# Fitting a nanobody to a charged helical face of a DUF4826 protein

A surface that mixes charged and oily groups poses a double problem. A partner must cover the nonpolar patches while replacing the water it strips from the polar ones. The target here, a DUF4826 domain-containing protein from Alteromonadales, presented such a surface: helices, loops and a short stretch of strand, with acids and a lysine set among aromatic and aliphatic side chains.

Target sequence: MTEKLEPLTEEQIQNWAREQFQKANQFLAQEGVLFDSVDTEKSRYLPPLVAIWKIKALDSKVYWVLTGDLPTDFMLASVADDARSALKHFSMSWQIKAENLVQNNASNDESQTAYAKLLADRAERIYLLQERAELWK

Starting nanobody: QVQLAESGGGLVQPGGSLRLSCSASGGTGRIEYMGWYRQAPGKQRELVASIIIQYDRLTNYADSVKGRFTISRDNVEKRVYLEMNNLKPEDTAVYYCNALTDSSNYWGQGTQVTVSS

Folding the sequences together gives this model.
């Protein structure tokens, strides 16, 4: 017996997007980056999986910010021309981070192991998403 | 370089509580992980509790402290706390804060916790 997933309602998508925006701003504040504005035309939303935000900060720097069912991260907007390319860059960065976490886990702490596994899994998932051209048209 | 400052240690009777704090300052690297370790006289340093800073649903505890100790982080500052409840004499140790960036591992100077009648 196969059960179909119900598609998200418009209200669910809007609530999800609001939550992701709050995550993005909270994350940026922790990094010392003060929000100014969002480029809604360049930002991309793939609910409930990921949101890729193009955010201008008060210091005039522009960032790609990745939120979703994954750890939040960011990069200078200059490293990627669009959200699809930004997602590919996040994937590559997270594969390296996952390897470093494994190599720096001399105490065999299960939280580091779990985080490295999460990053590697999510890196593969977002890589596959950026490979699907139909999602970016 | 990242600098770690611990506080909150002291002398407490069995069954008592203490709250340890560790703050991280300086350095340019993003802290991914913070943890509490302890070392009792004549024993090796052991993990007590840890948290992934950017994904704080991932925490870990030594079996001996589960249900009694809680690790948490500040929402804004690079700071973690260890709430220690129902303390026992075997919890007596120097408690060290640990922080890991992408490539570097940092340790605090330690704070003494003594549980004695």
């Amino acid at each position: 017996m196969t059960e179909k997933l119900e598609p998200l309602t418009e209200e669910q998508i809007q609530n999800w997007a609001r939550e992701q925006f709050q995550k993005a701003n909270q994350f940026l504040a922790q990094e010392g980056v003060l929000f100014d504005s969002v480029d809604t035309e360049k930002s991309r939303y793939l609910p409930p999986l990921v949101a890729i935000w193009k955010i201008k900060a008060l210091d005039s720097k522009v960032y790609w910010v990745l939120t979703g069912d994954l750890p939040t991260d960011f990069m200078l907007a200059s490293v990627a021309d669009d959200a699809r390319s930004a997602l590919k860059h996040f994937s590559m960065s997270w594969q390296i981070k996952a390897e470093n976490l494994v190599q720096n886990n001399a105490s065999n702490d299960e939280s580091q192991t779990a985080y490295a596994k999460l990053l590697a899994d999510r890196a593969e998932r977002i890589y596959l998403l950026q490979e699907r051209a139909e999602l970016w048209k | 370089q990242v600098q770690l400052a611990e506080s909150g240690g002291g002398l407490v009777q069995p069954g008592g509580s203490l709250r340890l704090s560790c703050s991280a300052s300086g350095g340019t690297g993003r802290i991914e992980y913070m943890g509490w370790y302890r070392q009792a006289p004549g024993k090796q340093r052991e993990l007590v509790a840890s948290i992934i800073i950017q994904y704080d649903r991932l925490t870990n505890y030594a079996d001996s402290v589960k249900g009694r100790f809680t690790i948490s982080r500040d929402n804004v500052e690079k700071r973690v706390y260890l709430e220690m409840n129902n303390l026992k004499p075997e919890d007596t140790a120097v408690y060290y804060c640990n922080a890991l960036t992408d490539s570097s591992n940092y340790w605090g100077q330690g704070t003494q916790v003594t549980v004695s009648s």

All structures and binding effects described here were predicted by a model, and none is an experimental finding. Numbering is sequential along each chain, with no antibody scheme applied. Every replacement was made in the nanobody, and each round was compared with the template, the best design up to that point.

## Round 1: E32Q + Y33N

In the binder's CDR1, E32 formed a salt bridge with target K97 and a hydrogen bond to target Y115. Y33 hydrogen-bonded to target D109 and lay against it and Q112. The model indicated that E32Q + Y33N likely disfavored complex formation, and strongly, so the starting design remained the template. No reliable pose emerged. A charge and a ring had been removed together, and their effects could not be separated.

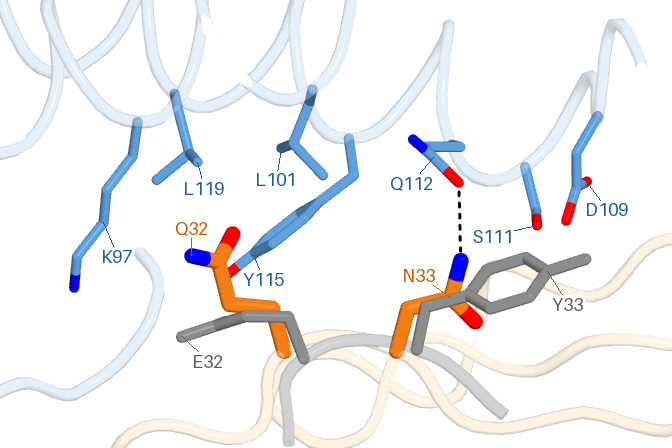
E32Q + Y33N near target K97, D109, Q112 and Y115, with old side chains in gray, new ones in orange and target residues in blue. The close-ups each come from a single predicted structure, whose polar contacts are dashed; the text follows the consensus of the predictions, so the two can differ.

## Round 2: S50K

The hydroxyl of binder S50, in CDR2, hydrogen-bonded to target D109 and S111. With S50K in place, predicted binding fell sharply, and the replacement was dropped. The model could not settle on a complex. Lysine might seem a natural partner for aspartate, but its long chain probably could not fit where serine had been.

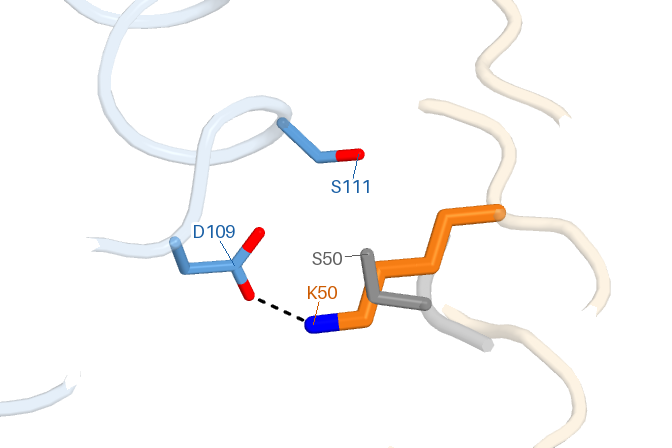
S50K beside target D109 and S111.

## Round 3: R30W + Y33P

Binder R30, in CDR1, paired with target D73 and rested on F74, though it lay near the like charge of K97. Y33 engaged target D109 and Q112. Judged against the template, R30W + Y33P conferred greatly diminished predicted binding and was discarded. The pose was uncertain. Loss of the salt bridge, loss of the phenol and proline's constraint on the backbone were all possible causes.

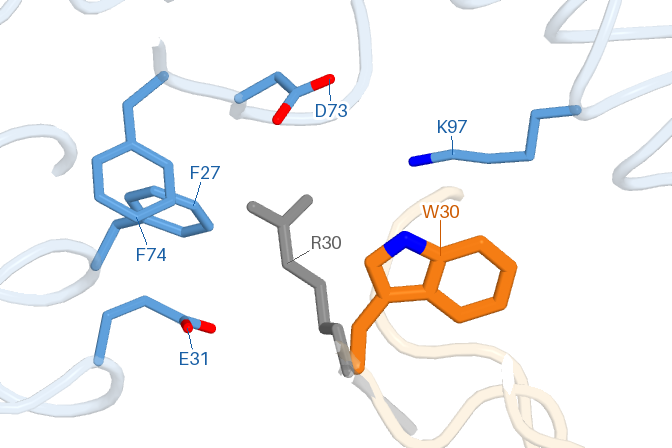
R30W, laid onto the earlier design's pose, near target F27, E31, D73, F74 and K97.

## Round 4: Y33F

Y33F kept the binder ring that lay against target D109 and Q112 and removed the hydroxyl that bonded to D109. In the prediction, it likely disfavored complex formation by a wide margin, and tyrosine stayed. No dependable pose was found. Since only one oxygen had gone, the hydrogen bond appeared important: a carboxylate shielded from water is costly without a donor.

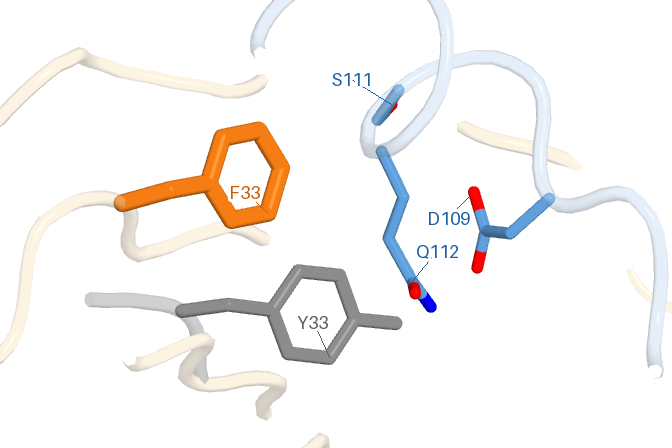
Y33F beside target D109, S111 and Q112.

## Round 5: Y33D

Y33D put a short acid in place of the same binder phenol, next to target D109 and Q112. With it in place, modelled binding fell steeply, and the template stood. The complex was again poorly defined. Aspartate, like phenylalanine, could offer D109 no side-chain donor, and it probably added charge repulsion.

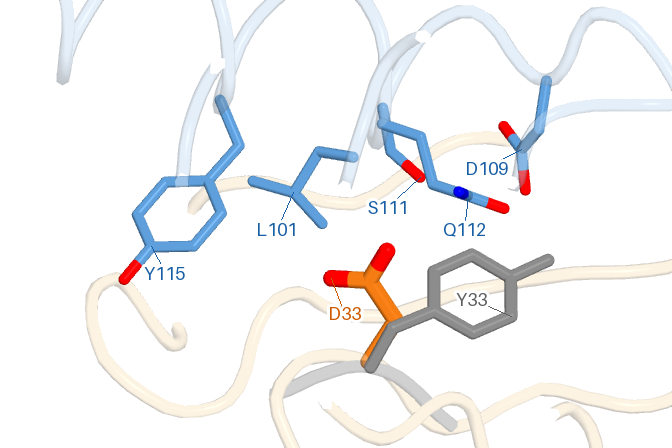
Y33D, laid onto the earlier design's pose, near target L101, D109, S111, Q112 and Y115.

## Round 6: S50G + I52A

Binder S50 bonded to target D109 and S111, while its CDR2 neighbor I52 sat against target S111 and Y115. Judged against the template, S50G + I52A conferred diminished predicted binding and was not kept. The model gave no trustworthy arrangement. Trimming both residues plausibly cost hydrogen bonds and nonpolar contact, in unknown proportions.

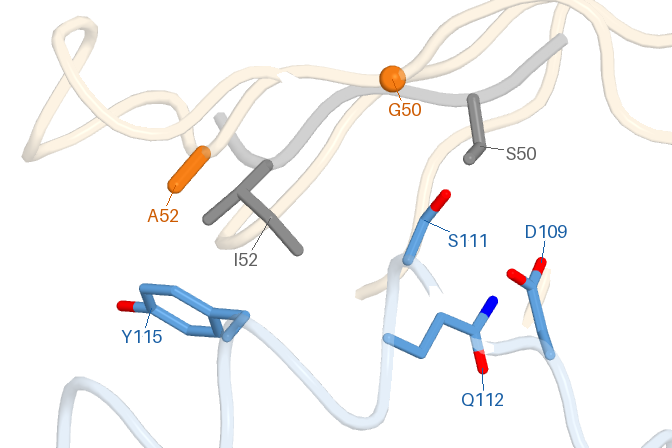
S50G + I52A near target D109, S111, Q112 and Y115.

## Round 7: S50P + D102N

Here the binder's S50, partner of target D109 and S111, changed along with D102 in CDR3, which only grazed target K97 and N100. By the model's estimate, S50P + D102N likely disfavored complex formation severely, and both were set aside. No pose was convincing. Proline lacks a hydroxyl and suits a strand poorly, which made it the natural suspect, but neither replacement was tested alone.

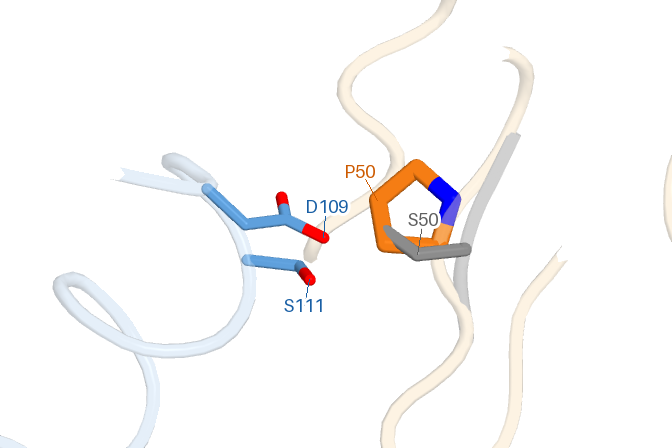
S50P, laid onto the earlier design's pose, beside target D109 and S111.

## Round 8: I52F

Binder I52 supplied a branched aliphatic surface to target S111 and Y115. With I52F in place, predicted binding fell far below the template's, so isoleucine was retained. The variant could not be placed with confidence. Both residues are hydrophobic, which suggested that the ring was too large or the wrong shape for this space.

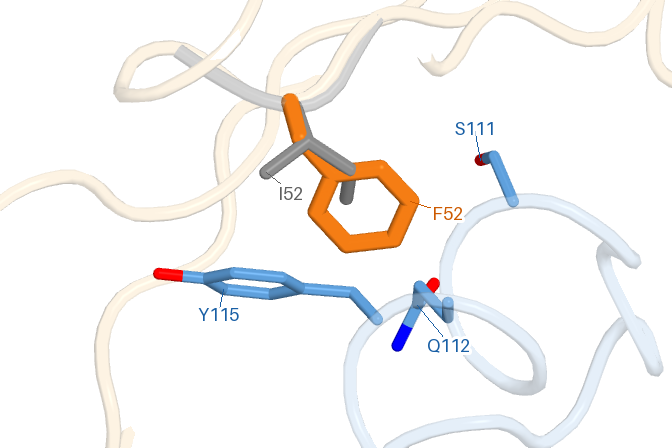
I52F near target S111, Q112 and Y115.

## Round 9: D102Q

Binder D102 made only marginal contact with target K97 and N100. Judged against the template, D102Q conferred improved predicted binding, and the variant became the new template.

The glutamine hydrogen-bonded to target S93 and lay along S93, I96 and K97. The backbones of binder T101 and S104 gained hydrogen bonds to target N100, and binder Y33 gained one to target Q112. Contacts from binder Y37 to target S107 and from binder L58 to target A114 lapsed. A longer, neutral side chain apparently reached the helix and let CDR3 settle against it.

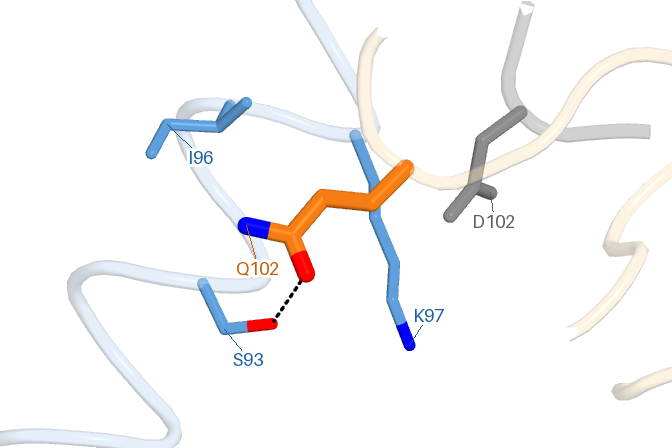
D102Q with target S93, I96 and K97.

## Round 10: Q54E

Binder Q54, in CDR2, rested against target F27. According to the model, Q54E likely disfavored complex formation to a large degree, and it was not adopted. The glutamate left F27 and merely brushed target Y115. Binder Y33, T101 and Q102 lost their hydrogen bonds to target Q112, N100 and S93, respectively. The shape had hardly changed, so charge was the probable cause, given the nearby aromatic surface and acidic target E31.

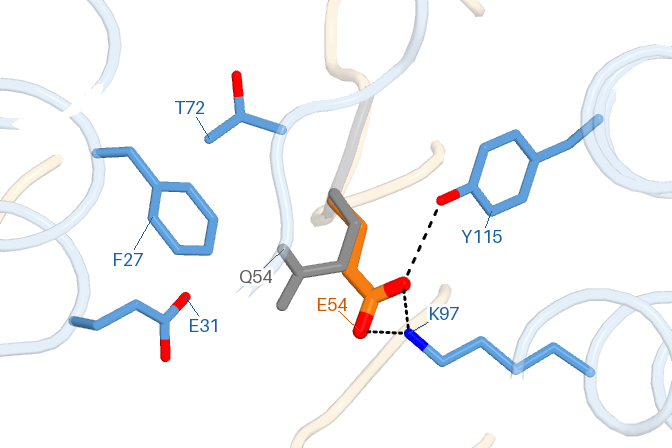
Q54E near target F27, E31, T72, K97 and Y115.

## Round 11: T28I

Binder T28, in CDR1, had no persistent contact with the target. With T28I in place, predicted binding rose, and the replacement joined D102Q in the template. Isoleucine made no lasting contact either, so the interface did not explain the gain. An effect on loop conformation was conceivable.

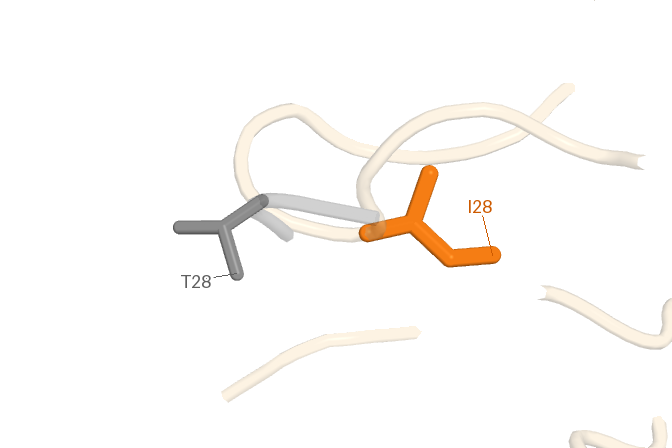
T28I, with the old binder laid onto the new pose and no target residue close enough to be drawn.

## Round 12: D56P + R57E

Neither D56 nor R57, in the binder's CDR2, touched the target consistently. Judged against the template, D56P + R57E conferred improved predicted binding, and both were carried forward. The new residues also stayed off the target. Elsewhere, binder R30 traded contact with target F74 for contact with E31, and framework Y37 gained a hydrogen bond to target Q112. Proline may have stiffened the loop, but the gain belonged to the pair.

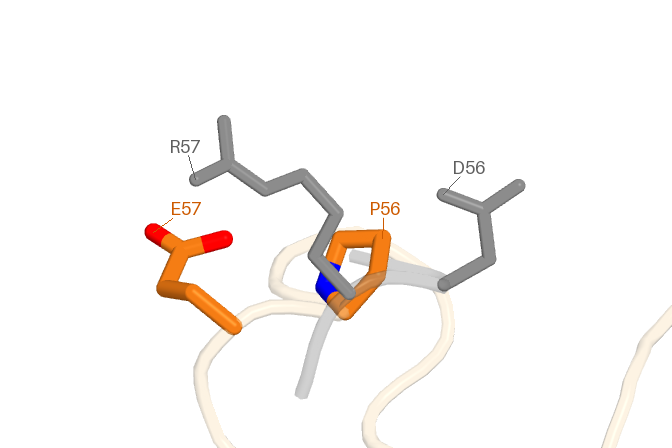
D56P + R57E, with no target residue close enough to be drawn.

## Round 13: Q102Y

Binder Q102 hydrogen-bonded to target S93 and lay against I96 and K97. In the model, Q102Y likely left complex formation about unaffected, and the template kept glutamine. Tyrosine covered all three target residues without making the hydrogen bond. Reaching this patch therefore seemed to matter more than that particular bond, or else the ring's surface compensated for it.

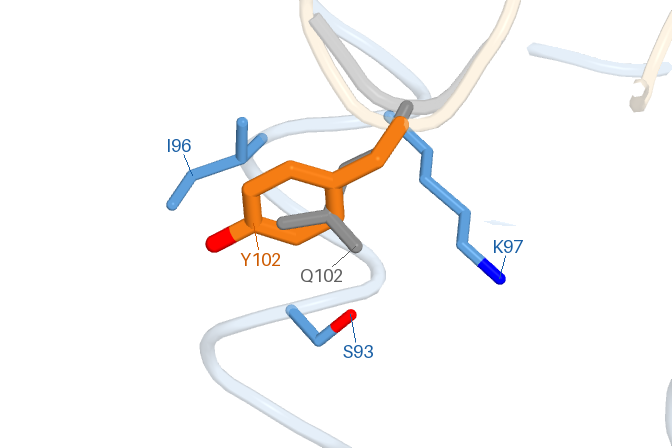
Q102Y with target S93, I96 and K97.

## Round 14: S50T

S50T added a methyl group beside the binder hydroxyl that bonded to target D109 and S111. With it in place, computed binding fell sharply, and serine stayed.

Threonine kept both hydrogen bonds and pressed against D109. Although some contacts formed elsewhere, binder Y37, L100 and T101 lost theirs with target Q112, L101 and N100, respectively. The methyl may have nudged the whole binder out of register. Together with the earlier variants, this suggested that position 50 needed both a hydroxyl and very little bulk.

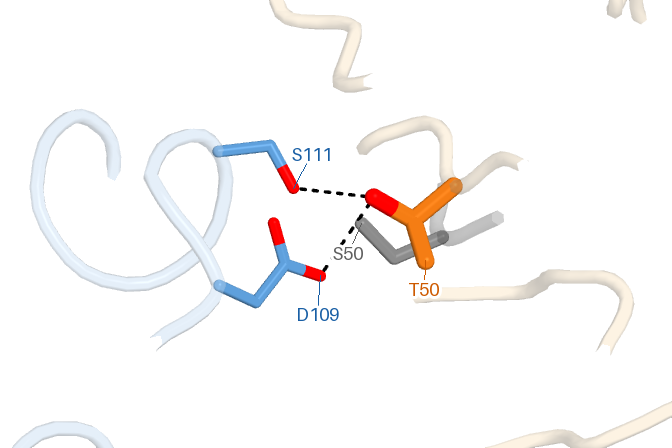
S50T beside target D109 and S111.

## Round 15: R30S + N105S

By now binder R30 formed salt bridges with target E31 and D73, bonded to the backbone of T72 and lay against F27. In CDR3, binder N105 touched and hydrogen-bonded to target N104. Judged against the template, R30S + N105S conferred much diminished predicted binding and was dropped.

Binder S30 still touched target F27 and bonded to E31, but the salt bridges were gone, and S105 made no regular contact. Binder Y33 and Y37 also lost their bonds to target Q112. Either shortened side chain could have contributed.

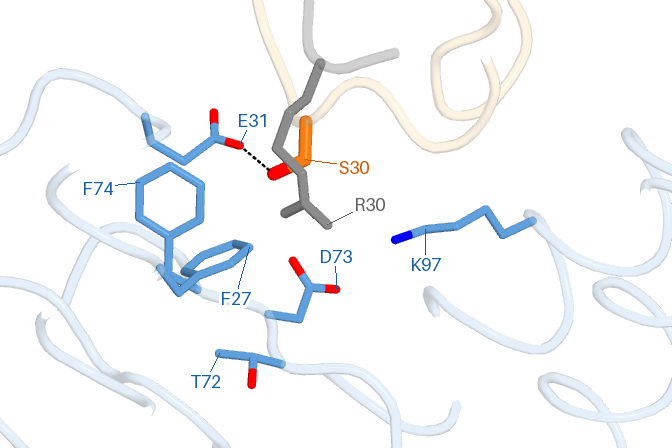
R30S near target F27, E31, T72, D73, F74 and K97.

## Round 16: Y55N

The ring of binder Y55, in CDR2, lay against target P71, Y115 and L118. The prediction was that Y55N likely disfavored complex formation heavily, leaving the template unchanged. Asparagine bonded instead to the target backbone at G68 and L70, while binder Q54 lost its bond to the backbone of target T72. The new polar contacts were apparently poor compensation for uncovering a hydrophobic patch.

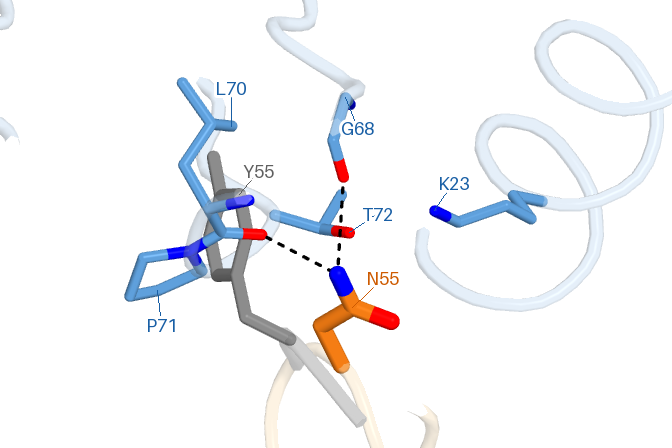
Y55N, with the old binder laid onto the new pose, near target K23, G68, L70, P71 and T72.

## Round 17: E32T + Y55T

Binder E32 engaged target K97 and Y115, and Y55 covered target P71, Y115 and L118. With E32T + Y55T in place, predicted binding fell greatly, and neither was kept. Binder T32 touched target K97, L101 and Y115 but could form no salt bridge. Binder T55 left the hydrophobic patch and bonded to target Q30. That departure echoed Y55N, although the cost of E32T could not be isolated.

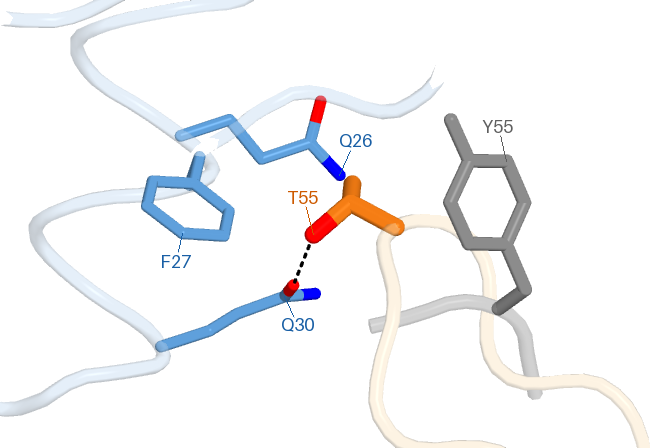
Y55T, with the old binder laid onto the new pose, near target Q26, F27 and Q30.

## Round 18: R30Y

Binder R30 lay against target F27, paired with E31 and D73, and bonded to the T72 backbone, still close to the positive K97. Judged against the template, R30Y conferred diminished predicted binding, so arginine remained.

Tyrosine lay against target F27 and E31 and bonded to E31 through its backbone. The salt bridges disappeared, as did CDR3 contacts with target I96, N100 and N104. Pairing with the two acids seemed worth more than relief from K97, consistent with the other neutral residues tried here.

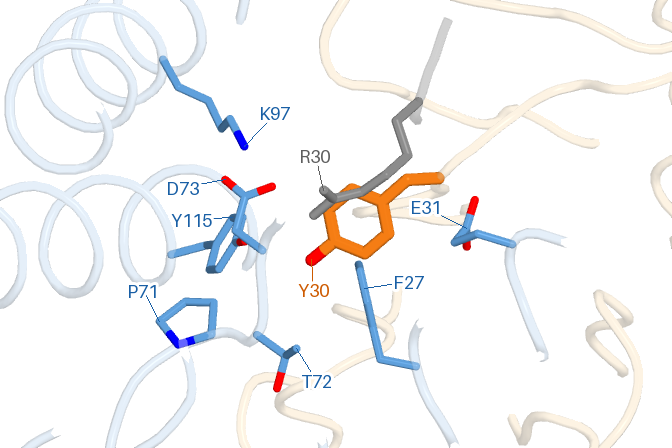
R30Y near target F27, E31, P71, T72, D73, K97 and Y115.

## What the target asked of a binder

The best design was the template from round 12, carrying T28I + D56P + R57E + D102Q. Its predicted binding was far better than that of the start, and its interface was modelled with confidence.

Final nanobody: QVQLAESGGGLVQPGGSLRLSCSASGGIGRIEYMGWYRQAPGKQRELVASIIIQYPELTNYADSVKGRFTISRDNVEKRVYLEMNNLKPEDTAVYYCNALTQSSNYWGQGTQVTVSS

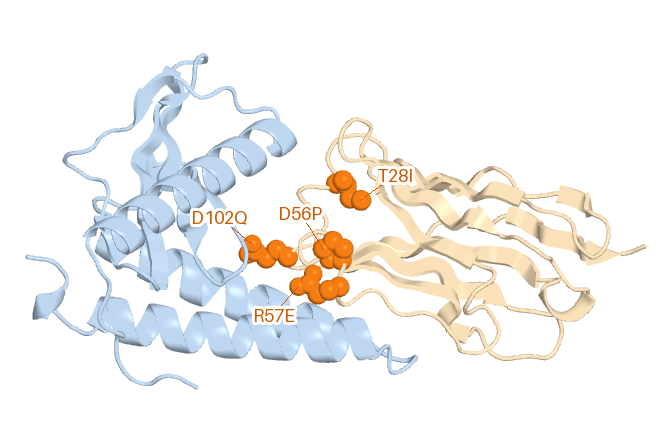
The whole final complex, with the target in pale blue, the binder in pale orange and side chains that differ from the start as orange spheres.

The predictions favored precisely sized hydrogen-bond donors around target D109: tyrosine at binder position 33 and serine at 50, supported by framework N60. On the hydrophobic patch of target P71, Y115 and L118, they favored a broad ring at binder position 55, with a compact isoleucine at 52 against Y115.

They also favored complementary charge, with binder R30 facing target E31 and D73. Binder E32 paired with target K97, though it was never replaced alone. Position 54 did better with a neutral amide, and position 102 with a neutral side chain long enough to reach target S93, I96 and K97, either glutamine or tyrosine. Isoleucine at 28 and the proline and glutamate pair at 56 and 57 helped without steady target contact.

The models argued against extra bulk at binder positions 50 and 52, acids at 33 and 54, and removal of the hydroxyl at 33, the charge at 30 or the ring at 55.